A phenylalanine on a helix, with an arginine beside it and a methionine-bearing loop nearby, marked this site on MobA, a molybdopterin-guanine dinucleotide biosynthesis protein from Micrococcaceae. Every effect on binding described here was a computational judgement of a predicted interface, and neither structures nor outcomes were measured.

Target sequence: MLCLTESATYVTQHLPAWANELLASLEIDPVEVDLETLNRIAATVDDGPSQAHLLIGFIAGYAAGLAEGGGMADFDRAHAASVRFMRKHVVGE

Starting binder, 80 residues: MKKIARKLYAIADRIAPEDPEIDSYILKLLLSMQKLKLKKAKRYVKKLEKLAPEDKELMSVLKEIKKYIKENPEEFNENN

Predicted starting complex, target first:
Amino acid sequence: MLCLTESATYVTQHLPAWANELLASLEIDPVEVDLETLNRIAATVDDGPSQAHLLIGFIAGYAAGLAEGGGMADFDRAHAASVRFMRKHVVGE
Amino acid sequence: MKKIARKLYAIADRIAPEDPEIDSYILKLLLSMQKLKLKKAKRYVKKLEKLAPEDKELMSVLKEIKKYIKENPEEFNENN
């Protein structure tokens, strides 16, 4: 089967299948996530992967959810702003 | 307040590639407004006025925020 996947080799915003399935089971609409930037933040704060990944994912999701729930922004915009803020605060960029 | 916040998020998206520091202060202001923290919101408005006085769109929205605060003082926690 010839499958053109040029975009897939550089996709930094596609969630893995298990994450999308979990979101669907929770009745949460699909979202774009800046996984590349989140992974960079996590690598800076942690010698091991598990706790930092949980906390970074939780903090980013909660911040974006609060802004969306308050009517201040759509999720994608609030998420992007939150991730940029966390990157600057933690990584210094 | 929601309409003002949406304008600020759009401005932050525009500014972020060129000035991450201003982008960061815009989000600090947004978070202060979301939590209705008066002292912090005023502080970040003043900071942004110093950092980017030439950005007319941002200055206009900061003026809207100051007007909103003046017209709705009972909404805010004055000790934060």

The binder's first helix lay along the target's Gly71 to Asp74 and reached Arg77 and Arg84, while its second crossed the target's Phe85. Each mutant carried two binder substitutions and was compared with the template, the best design up to that point.

## Mutant 1: A5D and L27K

A5D with L27K came out far behind in the prediction. In the template, Ala5 on the first helix had rested against the target's Met72, and Leu27 on the second against its Ala81 and Phe85. The mutant could not be placed reliably. Both substitutions put charge at nonpolar contacts, where shedding water is costly, so either could have been responsible.

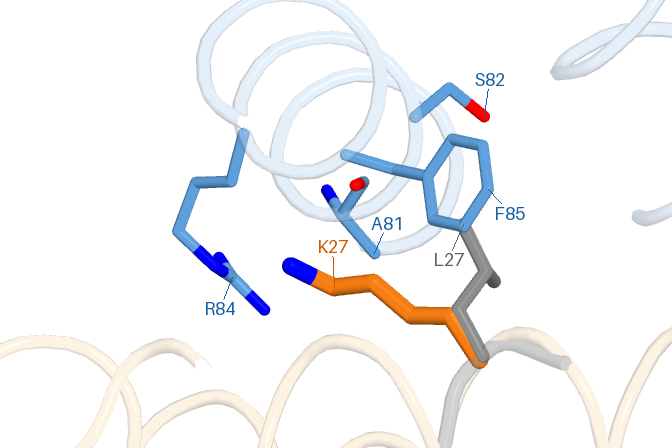
L27K, with the mutant overlaid on the earlier pose near target Ala81, Arg84 and Phe85; the old side chain is gray, the new one orange and the target blue. In every panel, a dashed line is a polar contact in that particular model; the text goes by what most predictions agree on, which may be fewer bonds.

## Mutant 2: K28R and L31F

The prediction put K28R with L31F ahead, making this the template. On the second helix, Arg28 kept lysine's contact with the target's Phe85. Leu31 had lacked a steady partner, whereas Phe31 reached the target's Leu26, Glu27 and Phe85. The binder's Lys40 also met Glu27. The larger ring plausibly filled empty space, though neither substitution was tested alone.

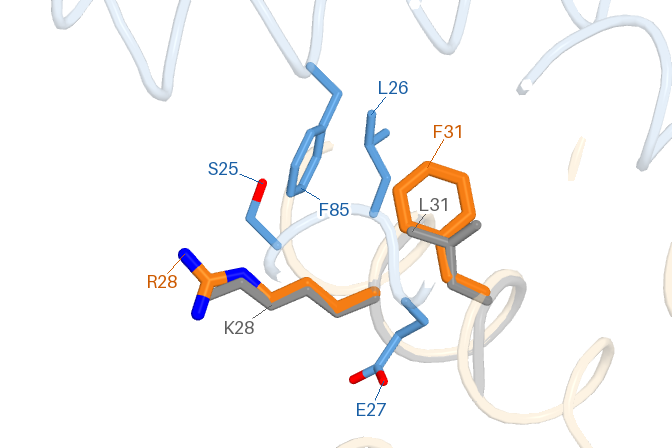
L31F and K28R, with the old binder overlaid on the new pose, beside target Leu26, Glu27 and Phe85.

## Mutant 3: Y9F and A12T

Y9F with A12T came out level in the prediction, and the template stayed. Phe9 kept tyrosine's contacts with the target's Met72, Ala73, Arg77 and Ala81 and added Ala67 and Ala78, suggesting that the hydroxyl was dispensable. Thr12, like alanine, only grazed the target's Arg84.

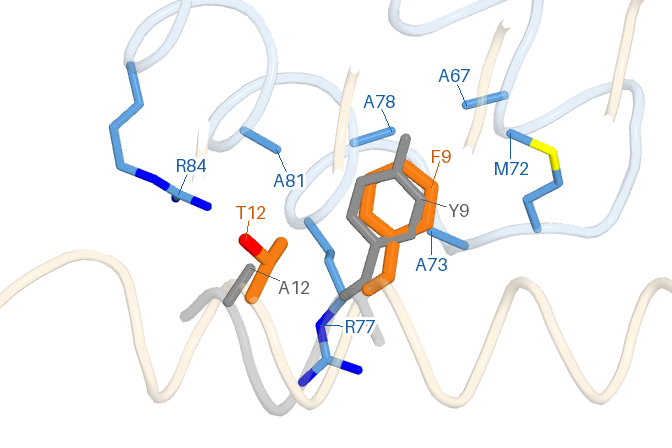
Y9F and A12T among target Ala67, Met72, Ala73, Arg77, Ala78, Ala81 and Arg84.

## Mutant 4: F31L and K40E

With F31L and K40E, the design fell far behind in the prediction and had no dependable pose. Leucine removed the ring that had touched the target's Leu26, Glu27 and Phe85. On the binder's third helix, Lys40 had formed a salt bridge with Glu27, so a glutamate there may have been repelled.

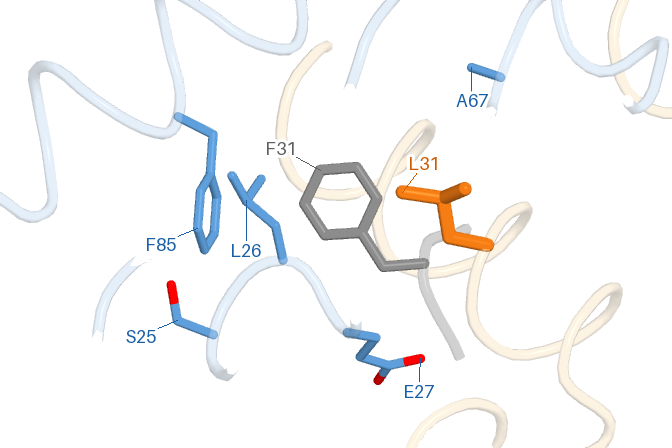
F31L near target Leu26, Glu27 and Phe85.

## Mutant 5: R6Q and S32R

R6Q and S32R left the prediction about where it was, and neither was kept. Gln6 preserved arginine's hydrogen bond to the backbone of target Gly71 but lost the salt bridge to Asp74. Where Ser32 had only brushed the target's Glu27, Arg32 paired with it, while the binder's Lys40 let go. Trading one cationic partner for another may have gained nothing.

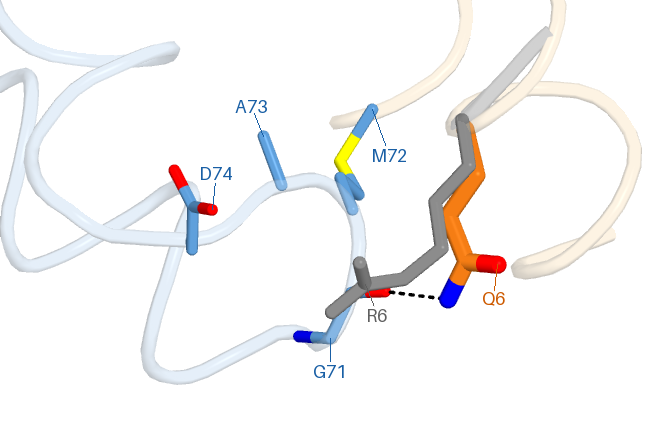
R6Q beside target Gly71, Met72, Ala73 and Asp74.

## Mutant 6: A12L and S24P

The prediction tied A12L and S24P with the template, which was retained. Even a leucine at position 12 hardly reached the target's Ala81 and Arg84. Early in the second helix, Pro24 touched the target's Phe85 where serine had touched Lys88. Helices often accept proline in their first turn, which may explain the tolerance.

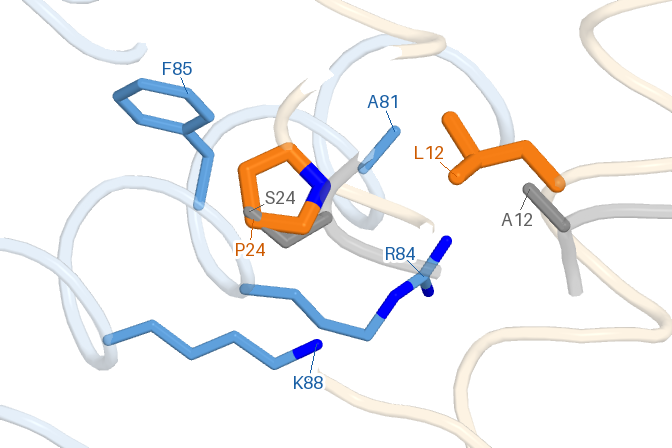
S24P and A12L near target Ala81, Arg84, Phe85 and Lys88.

## Mutant 7: E21K and R28Q

E21K with R28Q finished far behind in the prediction, with no trustworthy placement. The binder's Glu21 had lain just within reach of the target's Lys88, so lysine may have introduced repulsion. Glutamine shortened and neutralized Arg28, which had leaned on the target's Phe85. The two effects could not be separated.

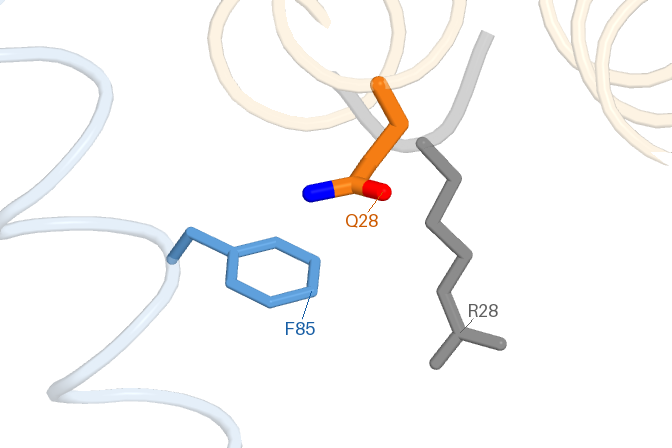
R28Q beside target Phe85.

## Mutant 8: R6W and F31L

R6W with F31L came out neither ahead nor behind in the prediction, leaving the template in place. Trp6 kept the hydrogen bond to the target's Gly71 and contacts with Met72 and Ala73, without the Asp74 salt bridge. Leu31 still touched the target's Leu26 and Glu27 but missed Phe85. Unless tryptophan was compensating, this made K40E the likelier culprit in mutant 4.

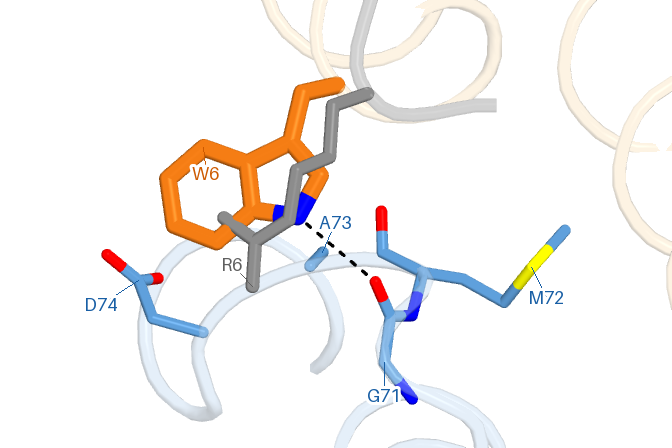
R6W beside target Gly71, Met72, Ala73 and Asp74.

## Mutant 9: A12S and L27I

The pairing of A12S and L27I came out behind in the prediction. Ser12 gained a hydrogen bond to the target's Arg84, and Ile27 retained leucine's partners, target Ala81 and Phe85, so the contacts did not explain the loss. Both new residues favor helices less than those they replaced, which might have contributed.

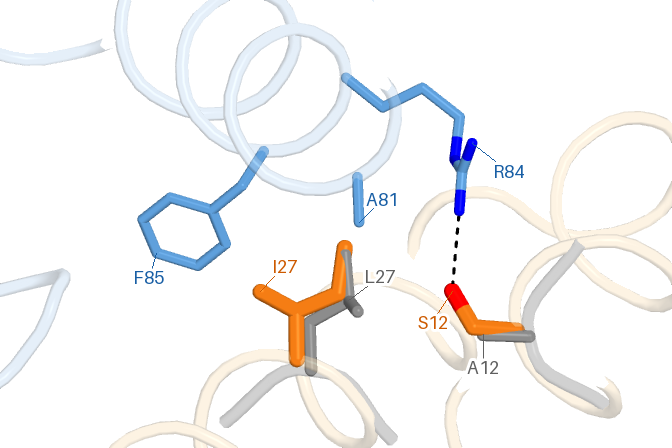
L27I and A12S near target Ala81, Arg84 and Phe85.

## Mutant 10: K2P and R6E

K2P and R6E dropped the design far behind in the prediction, and its position became uncertain. Lys2, at the start of the first helix, had touched the target's Gly71, a contact that mutants 3 and 6 lost harmlessly. Position 6 had accepted neutral residues, but glutamate put a negative charge near the target's Asp74. Repulsion seemed plausible, although proline could also have interfered.

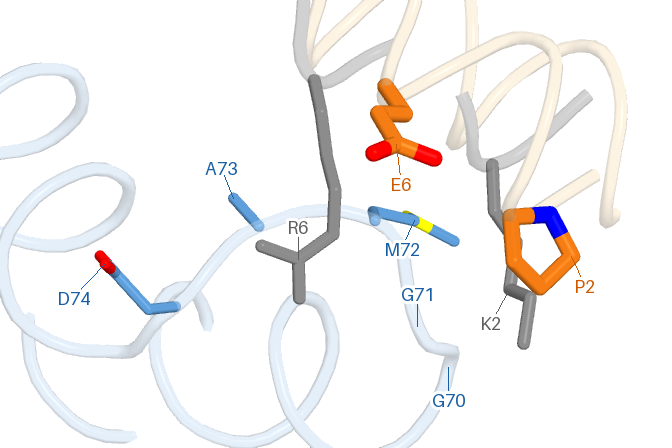
R6E and K2P along target Gly70 to Asp74.

## Mutant 11: R6H and Q34N

For R6H with Q34N the prediction was a draw, so the template stood. His6 gave up the salt bridge to target Asp74 but, like glutamine and tryptophan, donated a hydrogen bond to Gly71. On the second helix, Asn34 stayed against the target's Met72 and exchanged glutamine's packing with Leu66 for a hydrogen bond to its backbone.

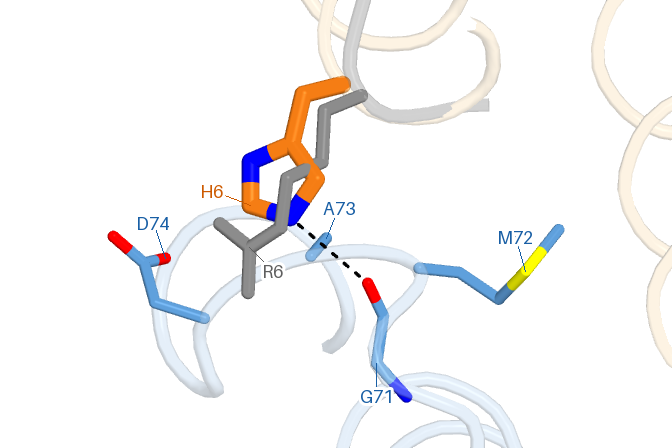
R6H beside target Gly71, Met72, Ala73 and Asp74.

## Mutant 12: A5I and S24A

A5I with S24A trailed the template in the prediction. Ile5 still touched the target's Met72, and Ala24 its Lys88, but the binder's Lys2, Arg6 and Gln34 lost contacts with target Gly71, Ala73 and Leu66, respectively. Bulkier isoleucine may have nudged the helices away, though each of those losses had been tolerated before.

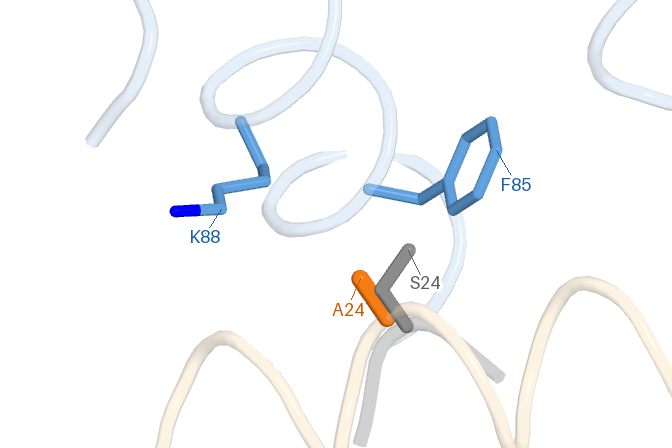
S24A near target Phe85 and Lys88.

## Mutant 13: L27N and Q34N

The prediction placed L27N with Q34N far behind. Asn27 still touched the target's Phe85 but lost Ala81, while Asn34 made the same contacts as in mutant 11. Since Q34N had been tolerated there, the likelier cause was replacing leucine with a polar amide on a hydrophobic patch.

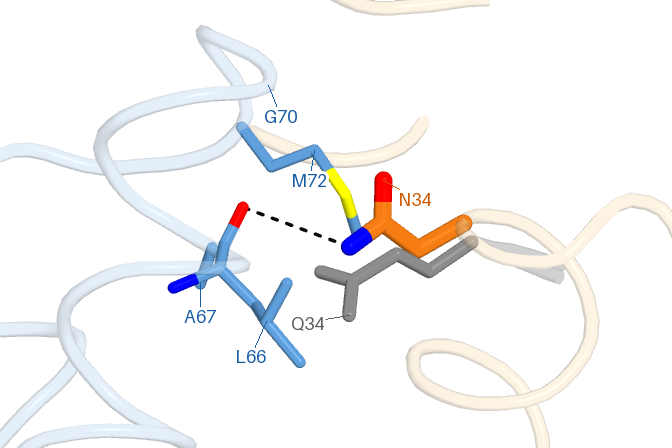
Q34N near target Leu66, Ala67, Gly70 and Met72.

## Mutant 14: P20S and D23E

P20S with D23E came out ahead in the prediction and became the template. Ser20, in the loop before the second helix, remained at the fringe of the target's Lys88. Glu23 kept aspartate's salt bridge to target Arg84. Further along, the binder's Arg28 gained contacts with target Ser25 and Glu27, and Phe31 with Ile28. Glutamate's extra reach may have let the helix settle, but serine could share the credit.

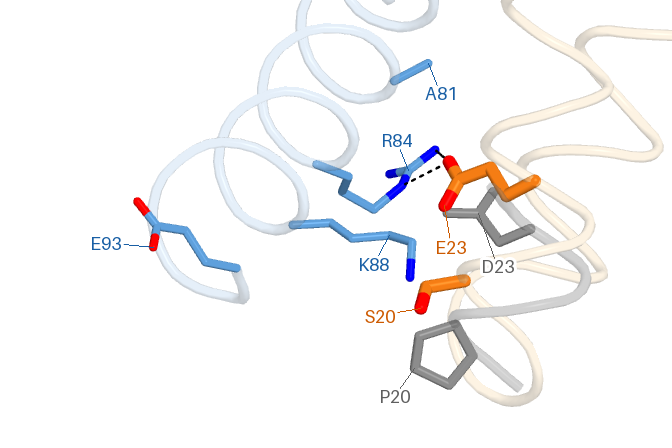
D23E and P20S near target Ala81, Arg84, Lys88 and Glu93.

## Mutant 15: A12S and R28I

Together, A12S and R28I landed far behind in the prediction. Ser12 only skimmed the target's Arg84. Arg28 had hydrogen-bonded to the target's His89 and Ser25 backbone while touching Glu27 and Phe85, and isoleucine kept only Phe85. Losing that network probably mattered, though A12S had also appeared in an earlier setback.

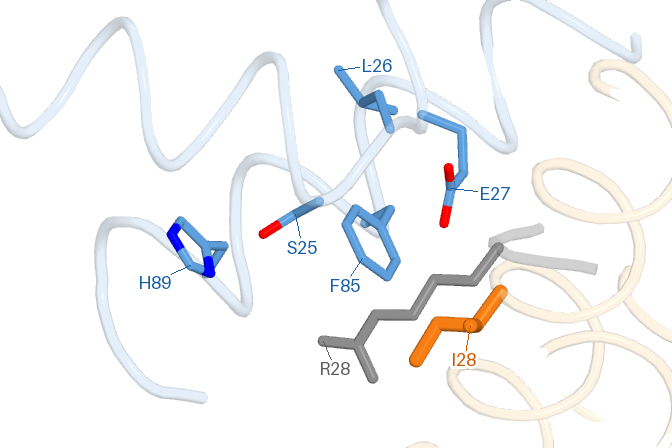
R28I among target Ser25, Leu26, Glu27, Phe85 and His89.

## Mutant 16: D13V and K37R

D13V with K37R came out far behind in the prediction and lacked a credible pose. From the first helix, Asp13 had formed salt bridges with the target's Arg77 and Arg84, which valine could not do. Lys37, in the loop after the second helix, had paired with the target's Glu27 and Asp29. Arginine preserved that charge, so suspicion fell on D13V.

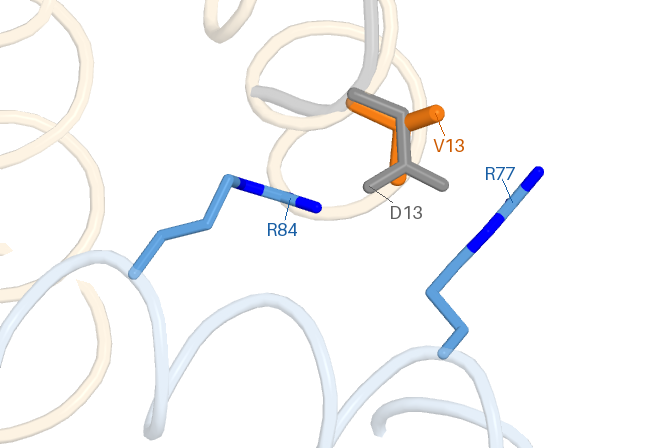
D13V, with the mutant overlaid on the earlier pose, facing target Arg77 and Arg84.

## Mutant 17: P17K and K37R

P17K with K37R moved ahead in the prediction, and both were kept. Neither residue at position 17 touched the target steadily. Arg37 reproduced lysine's salt bridges to target Glu27 and Asp29 and its hydrogen bond to the Glu27 backbone. The binder's Ser20 gained a backbone hydrogen bond to target Lys88. The contacts did not reveal which substitution helped, but the result further implicated D13V in mutant 16.

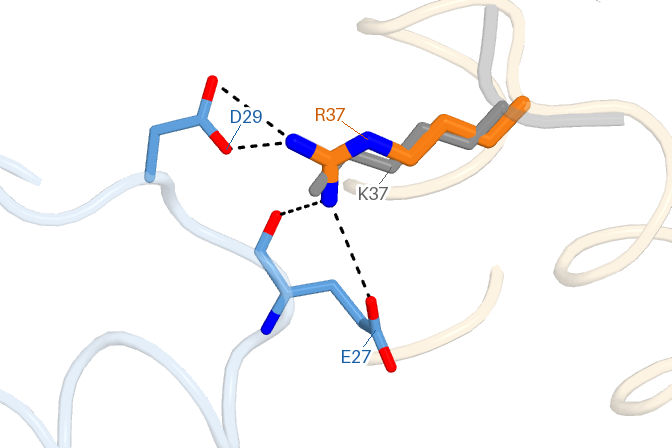
K37R beside target Glu27 and Asp29.

## The final design and its interface

Mutant 17 was the best design overall, carrying P17K, P20S, D23E, K28R, L31F and K37R. It finished far ahead of the start in the prediction, with a confidently modelled interface.

Final sequence: MKKIARKLYAIADRIAKEDSEIESYILRLLFSMQKLRLKKAKRYVKKLEKLAPEDKELMSVLKEIKKYIKENPEEFNENN

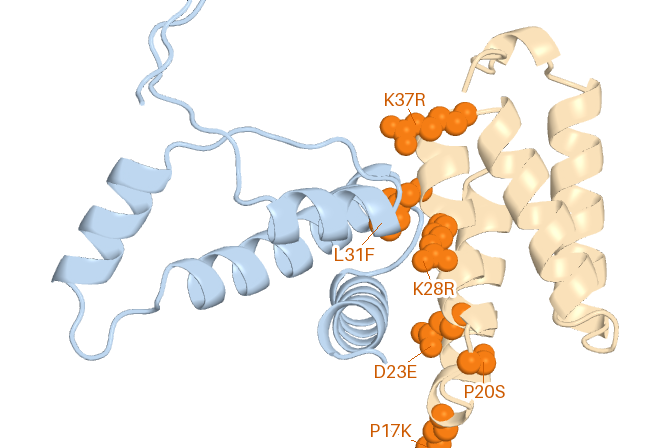
The final complex, with the target pale blue, the binder pale orange and side chains changed from the start as orange spheres.

The predictions favored a nonpolar center: binder Leu27 against target Ala81 and Phe85, an aromatic ring at position 9 between Met72 and Ala81, and small Ala5 beside Met72. Phenylalanine at position 31 reached toward the target's Leu26 and Ile28, although leucine was tolerated in one pairing.

Around that center, they favored complementary charges. Binder Asp13 and Glu23 served the target's Arg77, Arg84 and Lys88, while Arg37 and Lys40 served its acidic Glu27 and Asp29. Arg28 linked target Ser25, Phe85 and His89. Position 6 accepted varied hydrogen-bond donors to the target's Gly71.

With the caveat that substitutions always came in pairs, the predictions argued against acids at binder positions 5, 6 and 40, polar or charged residues at 27, shortening Arg28 and removing the carboxylate at 13.